# Side-chain replacements in a minibinder against a Calothrix AAA-like domain

An arginine on a helix of the target made this site distinctive: it hydrogen-bonded to the binder's backbone in stretches far apart in sequence. The target was an AAA-like domain-containing protein from Calothrix, and the binder was a 74-residue, three-helix miniprotein. Nothing here was measured; every structure and every effect on binding was predicted by computation.

Target sequence: FNKFFNESVNSIDTYVHSKIESSLNLLQKGKEEVAVGNLFLPHQNDYHSYKLYILFSGSPLALELPEFTHEQVKDLAQRHQLNWNDTEINNLTQLVGGHPFLVRLALFQIANREINLAQFLQTAPTAAGIYSKHLQRQEYILQQQPELGKAMQEIVGNSHPVNLTTEVRFKLYSLGLVKLQNDQVTPRCELYRQYFRTSIKDNHKTI

Starting binder: PSIQEIVQERLEEMRLAVQSTDEDGLEELAEEVRELIRQMVQELAENGYSQEEIMEAVDAILDAFQILLFIYFG

Structure prediction before any mutation:
Amino acid sequence: FNKFFNESVNSIDTYVHSKIESSLNLLQKGKEEVAVGNLFLPHQNDYHSYKLYILFSGSPLALELPEFTHEQVKDLAQRHQLNWNDTEINNLTQLVGGHPFLVRLALFQIANREINLAQFLQTAPTAAGIYSKHLQRQEYILQQQPELGKAMQEIVGNSHPVNLTTEVRFKLYSLGLVKLQNDQVTPRCELYRQYFRTSIKDNHKTI
Amino acid sequence: PSIQEIVQERLEEMRLAVQSTDEDGLEELAEEVRELIRQMVQELAENGYSQEEIMEAVDAILDAFQILLFIYFG
Repeated sequence: FNKFFNESVNSIDTYVHSKIESSLNLLQKGKEEVAVGNLFLPHQNDYHSYKLYILFSGSPLALELPEFTHEQVKDLAQRHQLNWNDTEINNLTQLVGGHPFLVRLALFQIANREINLAQFLQTAPTAAGIYSKHLQRQEYILQQQPELGKAMQEIVGNSHPVNLTTEVRFKLYSLGLVKLQNDQVTPRCELYRQYFRTSIKDNHKTI
Repeated sequence: PSIQEIVQERLEEMRLAVQSTDEDGLEELAEEVRELIRQMVQELAENGYSQEEIMEAVDAILDAFQILLFIYFG
């Protein structure tokens, strides 16, 4: 067993090396597309990729990228050549927290002058904002699973814990929409609270 | 420790490594991440996880690495 396992570990290591090289090549290719004016990072919009699934014993495991701290967001802004003060960083993080995807997209769009911080803060929780594709995709997923949609409505409409099954809690958590702290379920960030409260309230429902 | 706890801690270690790396350090980062994943695989195996479960963890952390590269360097 140990000898067979050690051979499998070496095979896994060779696989990992190949995949790391592929990821570095993709990064370089993405930089070339930006240099010629192509839209970059389109696959990040499709991945919801800060939520990682591991199927284990019939229950998905939810892994997540660690949320950025205030100082890490400030560092990332500086990497985008945005010399923001703490107030500007707080304005962003009050809406999106340290959510790696939401932070990165905002900083990129603002650094490229596609939107400024004031316009971002006004429009982000709406269908007109830079997150509209991401939010509509999440809304579509919730519509396809009515129990998740109902649970999300209760979460964004209440400040108190709601009674949810373990399965529903982990499904919402794995979509990146909620946080799990002890027995409490809260929206991942204020963006989701504002969007899903408004989207539900403003929906023209059909039978 | 559970597989989630093992992989989540390694993911956090990888993020810190990516965060502390500039573009000149990408080759050294690649070697550091490779070793980190190798250590994760050994820990998962020592805790009795199957090869299938280990490969799912490996693929998950490799996906995270690609995402982190684009967040910090893309």

That arginine was the target's Arg79. Each step made one replacement in the parent sequence, meaning the best binder up to that point, and was judged against it.

## Step 1: Ala45Met

Ala45, in the binder's second helix, rested against the target's Phe5. Variant Ala45Met was predicted to bind about as well as the parent sequence and was not kept. Methionine reached beyond Phe5 to the target's Ser8 and Val9, but covering more surface brought no evident benefit.

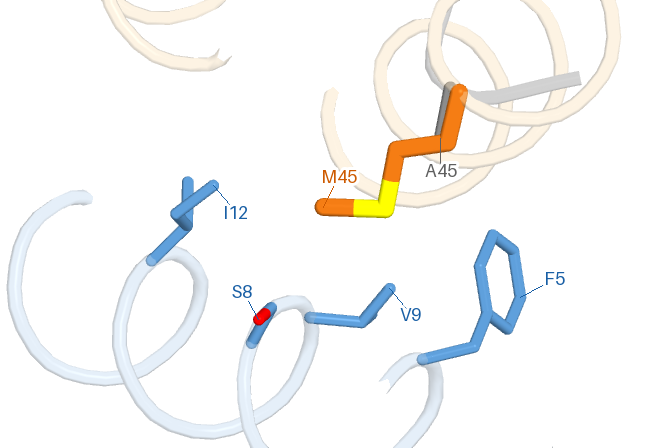
Ala45Met near the target's Phe5, Ser8, Val9 and Ile12, with the old side chain gray, the new one orange and target residues blue. Throughout, dashed lines are the polar contacts of just the one model drawn; only those that persist from model to model count as bonds in the text.

## Step 2: Asp59Asn

Asp59, in the binder's third helix, hydrogen-bonded to the target's Tyr15. The Asp59Asn form gripped the target about as tightly in the model, so aspartate stayed. Asparagine preserved the bond and also lay against the tyrosine. Either side chain can accept a hydrogen bond from a hydroxyl, which suggests that the charge was dispensable.

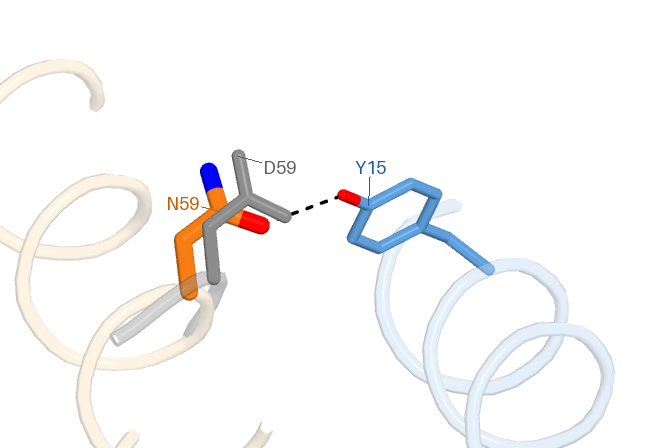
Asp59Asn beside the target's Tyr15.

## Step 3: Arg15Met

Arg15, in the binder's first helix, touched the target's Pro66 and hydrogen-bonded to its Gln72. Swapped into the parent sequence, Arg15Met boosted predicted binding and was carried forward. Methionine gave up the hydrogen bond but contacted both Pro66 and Phe68 in a target loop. A slim, flexible, uncharged side chain probably suited these nonpolar rings better than a charged one.

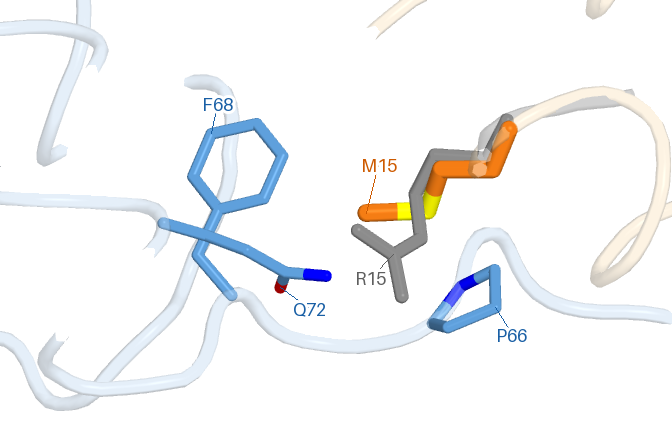
Arg15Met with the target's Pro66, Phe68 and Gln72.

## Step 4: Ile71Glu

Ile71, late in the binder's third helix, nestled against the target's Phe68 and Leu76, while its backbone bonded to the target's Arg104. Variant Ile71Glu behaved as a compromised binder in the calculation and was dropped. Glutamate met the target's Leu65 and Pro100 instead, and the whole binder shifted. The likely problem was the cost of stripping water from a carboxylate in hydrophobic surroundings.

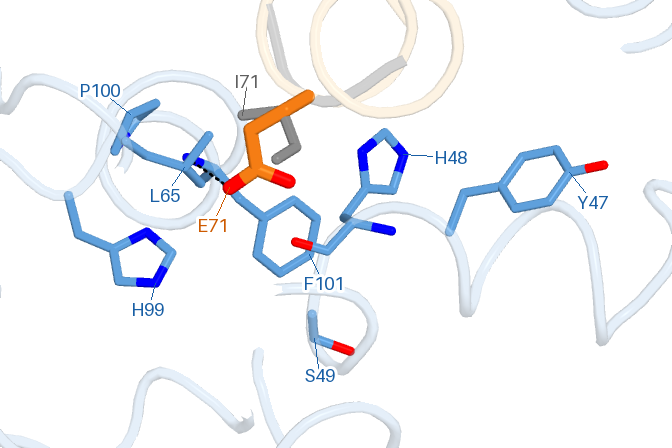
Ile71Glu near the target's Tyr47, Ser49, Leu65, Pro100 and Phe101, with the old binder laid onto the new pose.

## Step 5: Phe65Thr

Phe65, in the binder's third helix, leaned on the target's Ile20. The Phe65Thr form was expected to hold the target about as tightly and was not adopted. Threonine made no lasting target contact, and the binder's Leu69 lost touch with the target's Ser23, Leu24 and Leu27. The contacts do not explain why these losses were tolerated.

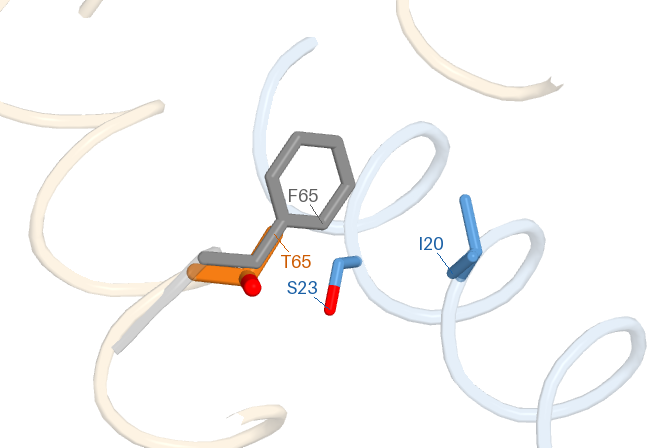
Phe65Thr opposite the target's Ile20 and Ser23.

## Step 6: Met15Tyr

The binder's newly installed Met15 lay against the target's Pro66 and Phe68. Changing it to tyrosine impaired predicted binding, so methionine remained. Tyrosine kept both contacts and restored a hydrogen bond to the target's Gln72. More contacts thus did not mean a better design; perhaps the rigid ring fitted less comfortably than a flexible chain.

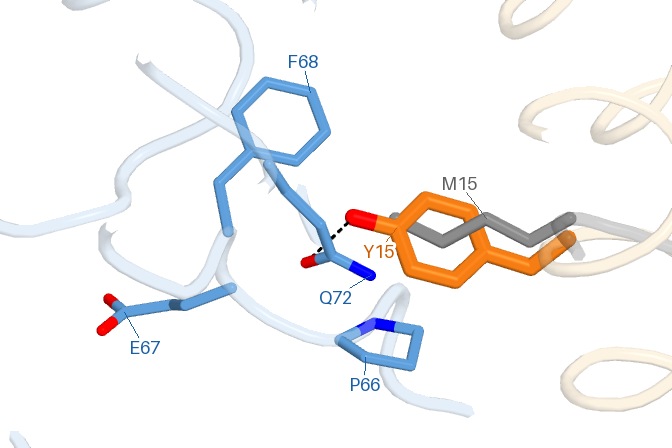
Met15Tyr with the target's Pro66, Glu67, Phe68 and Gln72.

## Step 7: Leu11Asn

Leu11, in the binder's first helix, covered the target's Leu65 and Pro66. Variant Leu11Asn was modelled as a severely compromised binder and was discarded. Asparagine left both residues, touching the target's Leu63 and bonding to the backbone of its Glu64. The binder's Ile71 also lost the target's Leu76. A new hydrogen bond apparently could not repay the lost hydrophobic packing.

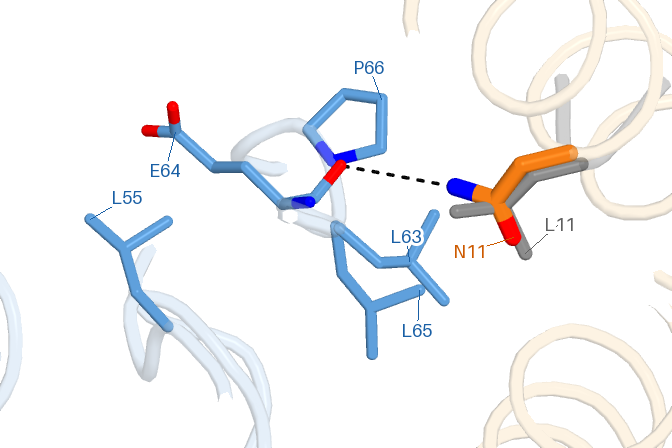
Leu11Asn beside the target's Leu55 and Leu63 through Pro66.

## Step 8: Glu46Lys

Glu46, in the binder's second helix, had no persistent contact with the target. The Glu46Lys form had about the same predicted grip, and the parent sequence stood. Lysine found no partner either, although the backbone of the binder's Phe73 gained a bond to the target's Lys31. The charge reversal probably mattered little because it lay outside the interface.

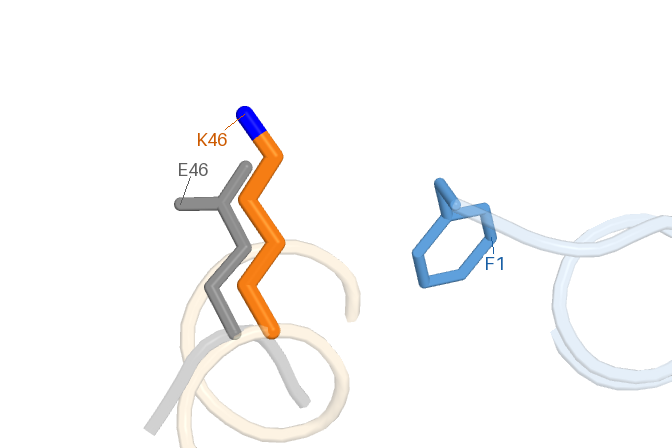
Glu46Lys with the target's Phe1.

## Step 9: Arg38Glu

Arg38, in the binder's second helix, formed a salt bridge with the target's Asp13. Introducing Arg38Glu left computed binding essentially unaltered, and it was not retained. Glutamate had no stable target contact, and the binder's Arg34 lost its hold on the target's His17. Arg34 still paired with Asp13, however, which may have made the Arg38 bridge redundant.

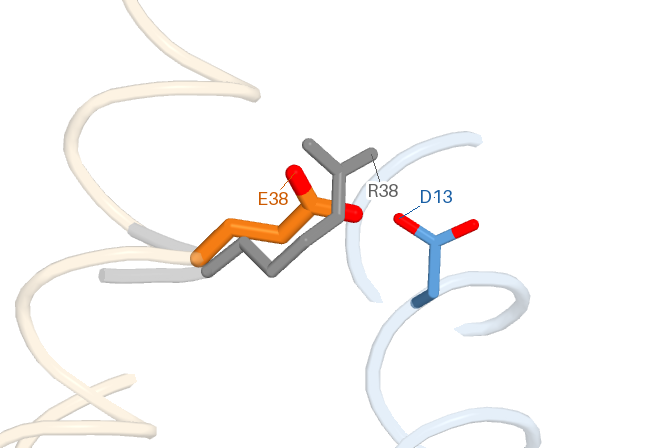
Arg38Glu facing the target's Asp13.

## Step 10: Gly74Ile

Gly74, the binder's last residue, only grazed the target's Leu27 and Arg104. Variant Gly74Ile behaved as an improved binder in the prediction and became the parent sequence, with Met15 retained. Isoleucine settled against the target's Leu27, Gly30 and Lys31, and the binder's Gln66 gained a hydrogen bond to the target's Ser23. Glycine has no side chain, so the branched hydrocarbon probably buried surface that had gone unused.

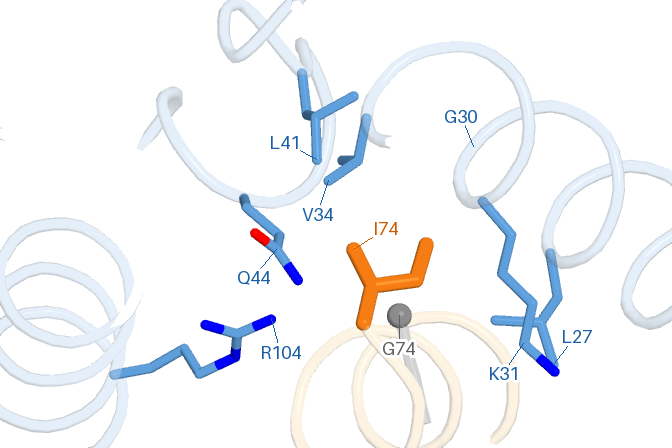
Gly74Ile among the target's Leu27, Gly30, Lys31, Val34 and Arg104.

## Step 11: Arg34Asn

Arg34, in the binder's second helix, made a salt bridge with the target's Asp13 and both touched and hydrogen-bonded to its His17. The Arg34Asn form was predicted to grip less tightly and was set aside. The shorter, neutral asparagine reached only the target's Ile20. Since the His17 contacts had vanished without penalty in step 9, this bridge to Asp13 may have been the more important loss.

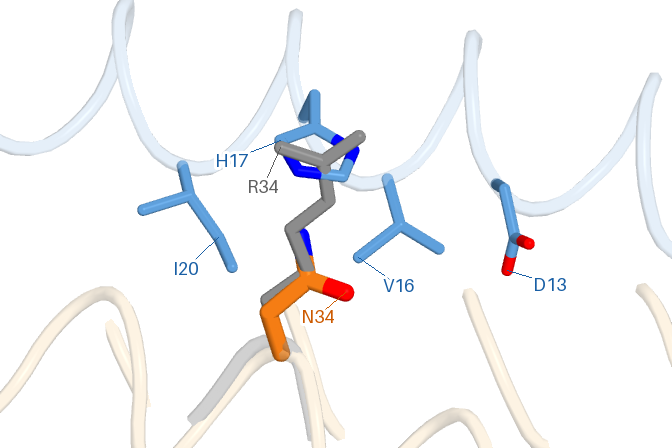
Arg34Asn with the target's Asp13, Val16, His17 and Ile20.

## Step 12: Ala30Phe

Ala30, in the binder's second helix, lay just within reach of the target's Ile20 and Leu24. Placed in the parent sequence, Ala30Phe sharply impaired modelled binding and was rejected. Phenylalanine pressed on both residues, but the binder's Phe65, Phe70 and Ile71 lost the target's Ser23, Gln44 and Tyr50, respectively. The ring was probably too bulky for the gap and disturbed the third helix's seating.

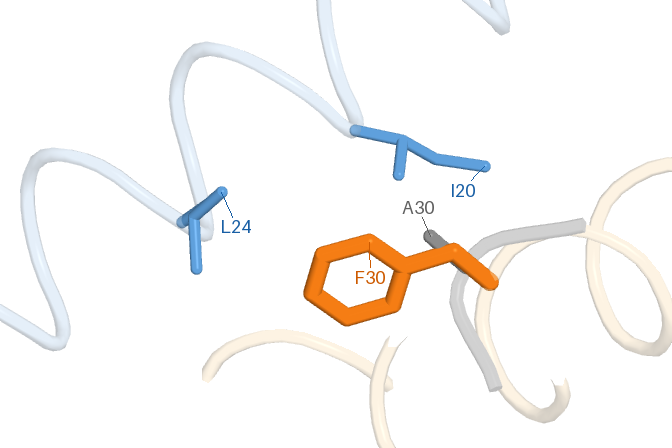
Ala30Phe against the target's Ile20 and Leu24.

## Step 13: Ile3Leu

Ile3, early in the binder's first helix, brushed the target's Leu61. Variant Ile3Leu came out as a weaker binder in the model, so isoleucine stayed. Leucine made the same glancing contact, leaving the decline unexplained.

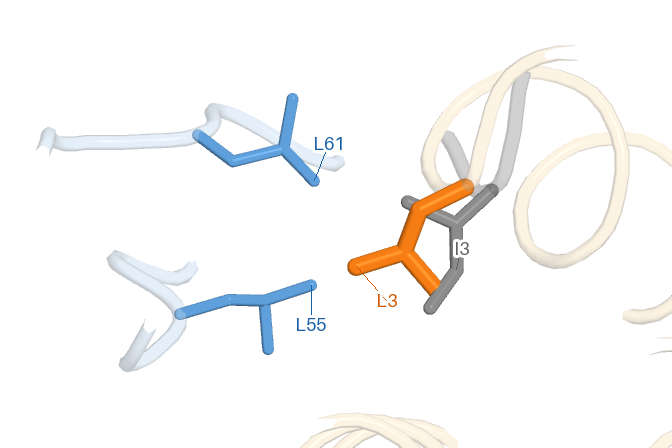
Ile3Leu near the target's Leu55 and Leu61.

## Step 14: Ala45Met

This replacement returned in a parent sequence now carrying Met15 and Ile74, where the binder's Ala45 still touched the target's Phe5. The Ala45Met form had a looser predicted grip and was dropped. Methionine again reached the target's Phe5, Ser8 and Val9, but the binder's Ile67, Leu69 and Phe70 lost the target's Tyr50, Leu24 and Gln44, respectively. A replacement that had been neutral may therefore have become costly through effects far from its own position.

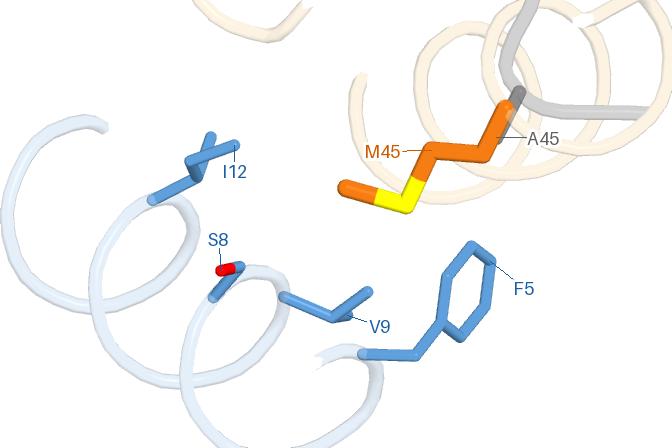
Ala45Met with the target's Phe5, Ser8, Val9 and Ile12.

## Step 15: Ile67Gln

Ile67, in the binder's third helix, sat against the target's Ser49 and Tyr50. The Ile67Gln change greatly reduced computed binding and was not kept. Glutamine contacted the target's Phe101 instead. Nearby, the binder's Ile71 lost the target's Tyr50, and its Phe70 lost a backbone bond to the target's Arg104. A polar amide was probably a poor substitute for a hydrocarbon that helped seat this end of the helix.

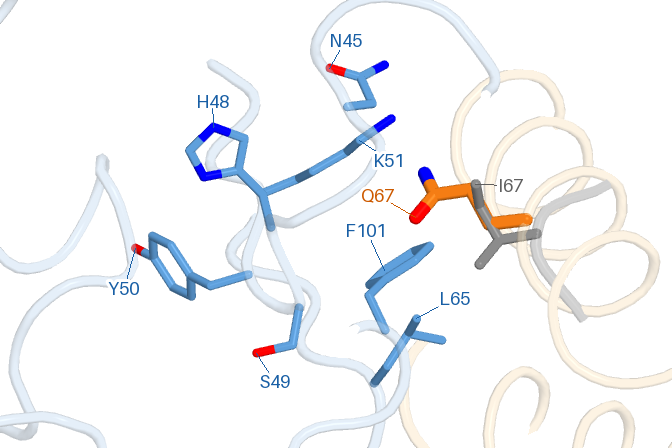
Ile67Gln near the target's Ser49, Tyr50, Lys51, Leu65 and Phe101.

## Step 16: Glu53Phe

Glu53, early in the binder's third helix, lay against the target's Phe56. Variant Glu53Phe was predicted to be a poorer binder, and glutamate remained. Phenylalanine touched the same residue, while the binder's Leu69 and Phe70 lost the target's Leu24 and Gln44, respectively. Pairing aromatic rings brought no advantage, and the local contacts offer no clear reason for the decline.

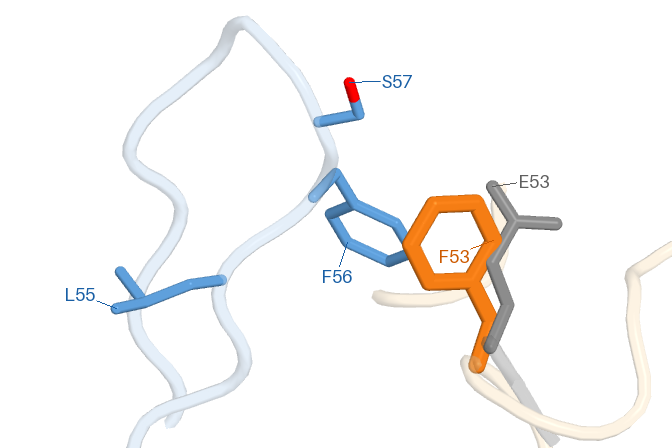
Glu53Phe beside the target's Leu55, Phe56 and Ser57.

## Step 17: Asp63Lys

Asp63, midway along the binder's third helix, scarcely reached the target's Leu52. The Asp63Lys form held the target less tightly in the calculation and was abandoned. Lysine made fuller contact with Leu52, but the binder's Gln66 lost its bond to the target's Ser23. Charge repulsion is a plausible cause, since Asp63 had paired with the target's Lys51 in steps 1 and 15.

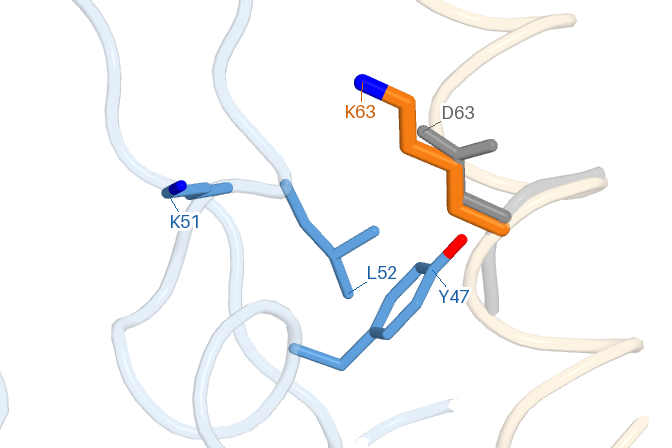
Asp63Lys with the target's Tyr47, Lys51 and Leu52.

## Step 18: Met15Tyr

Tyrosine was tried again, now alongside Ile74, in place of the binder's Met15, which still contacted the target's Pro66 and Phe68. The replacement severely impaired predicted binding and was discarded. Tyrosine kept only Pro66. The binder's Gln4 and Gln8 lost their bonds to the target's backbone, and its Leu11 lost the target's Leu65. The stiff ring probably unsettled the first helix, consistent with the poor fit inferred in step 6.

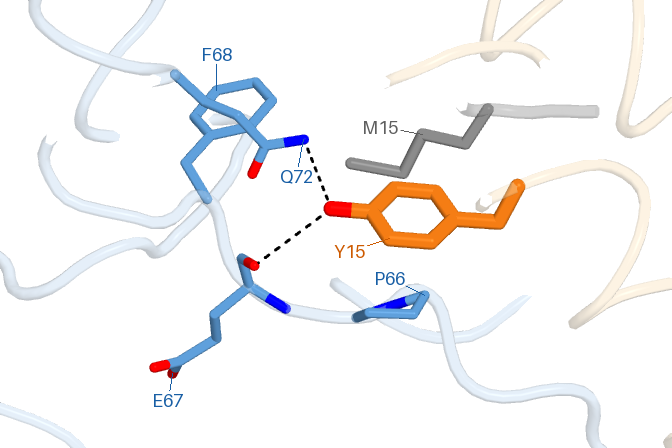
Met15Tyr beside the target's Pro66, Glu67, Phe68 and Gln72.

## The final design

The best design overall carried Arg15Met and Gly74Ile. It was predicted to bind far better than the starting binder, with a confidently modelled interface.

Final binder: PSIQEIVQERLEEMMLAVQSTDEDGLEELAEEVRELIRQMVQELAENGYSQEEIMEAVDAILDAFQILLFIYFI

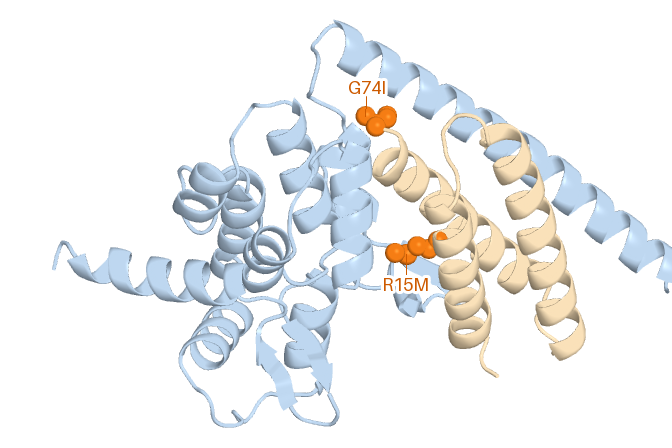
The final complex, with the target pale blue, the binder pale orange and the side chains that differ from the start as orange spheres.

## What this target wants from a binder

The predictions favored nonpolar side chains of well-matched size. On the binder, these were Leu11 and a flexible Met15 along the target's Leu65, Pro66 and Phe68; Ile67 and Ile71 around its Tyr50, Phe68 and Leu76; and Ile74 against its Leu27, Gly30 and Lys31.

Among polar contacts, they favored a long, positive side chain at binder position 34, facing the target's Asp13 and His17. Aspartate or asparagine at binder position 59 served the target's Tyr15 about equally. Bonds from the binder's backbone to the target's Arg79 and Arg104 were present in the final model, although their contribution was never isolated.

The predictions disfavored polar replacements at binder positions 11, 67 and 71, aromatic rings at 15, 30 and 53, and lysine at 63. They also preferred the original Ile3 and, once Met15 and Ile74 were present, the small Ala45. The replacements tried at binder positions 38, 46 and 65 made little difference. Extra contacts alone were a poor guide: the models favored side chains that suited the local chemistry without crowding the interface.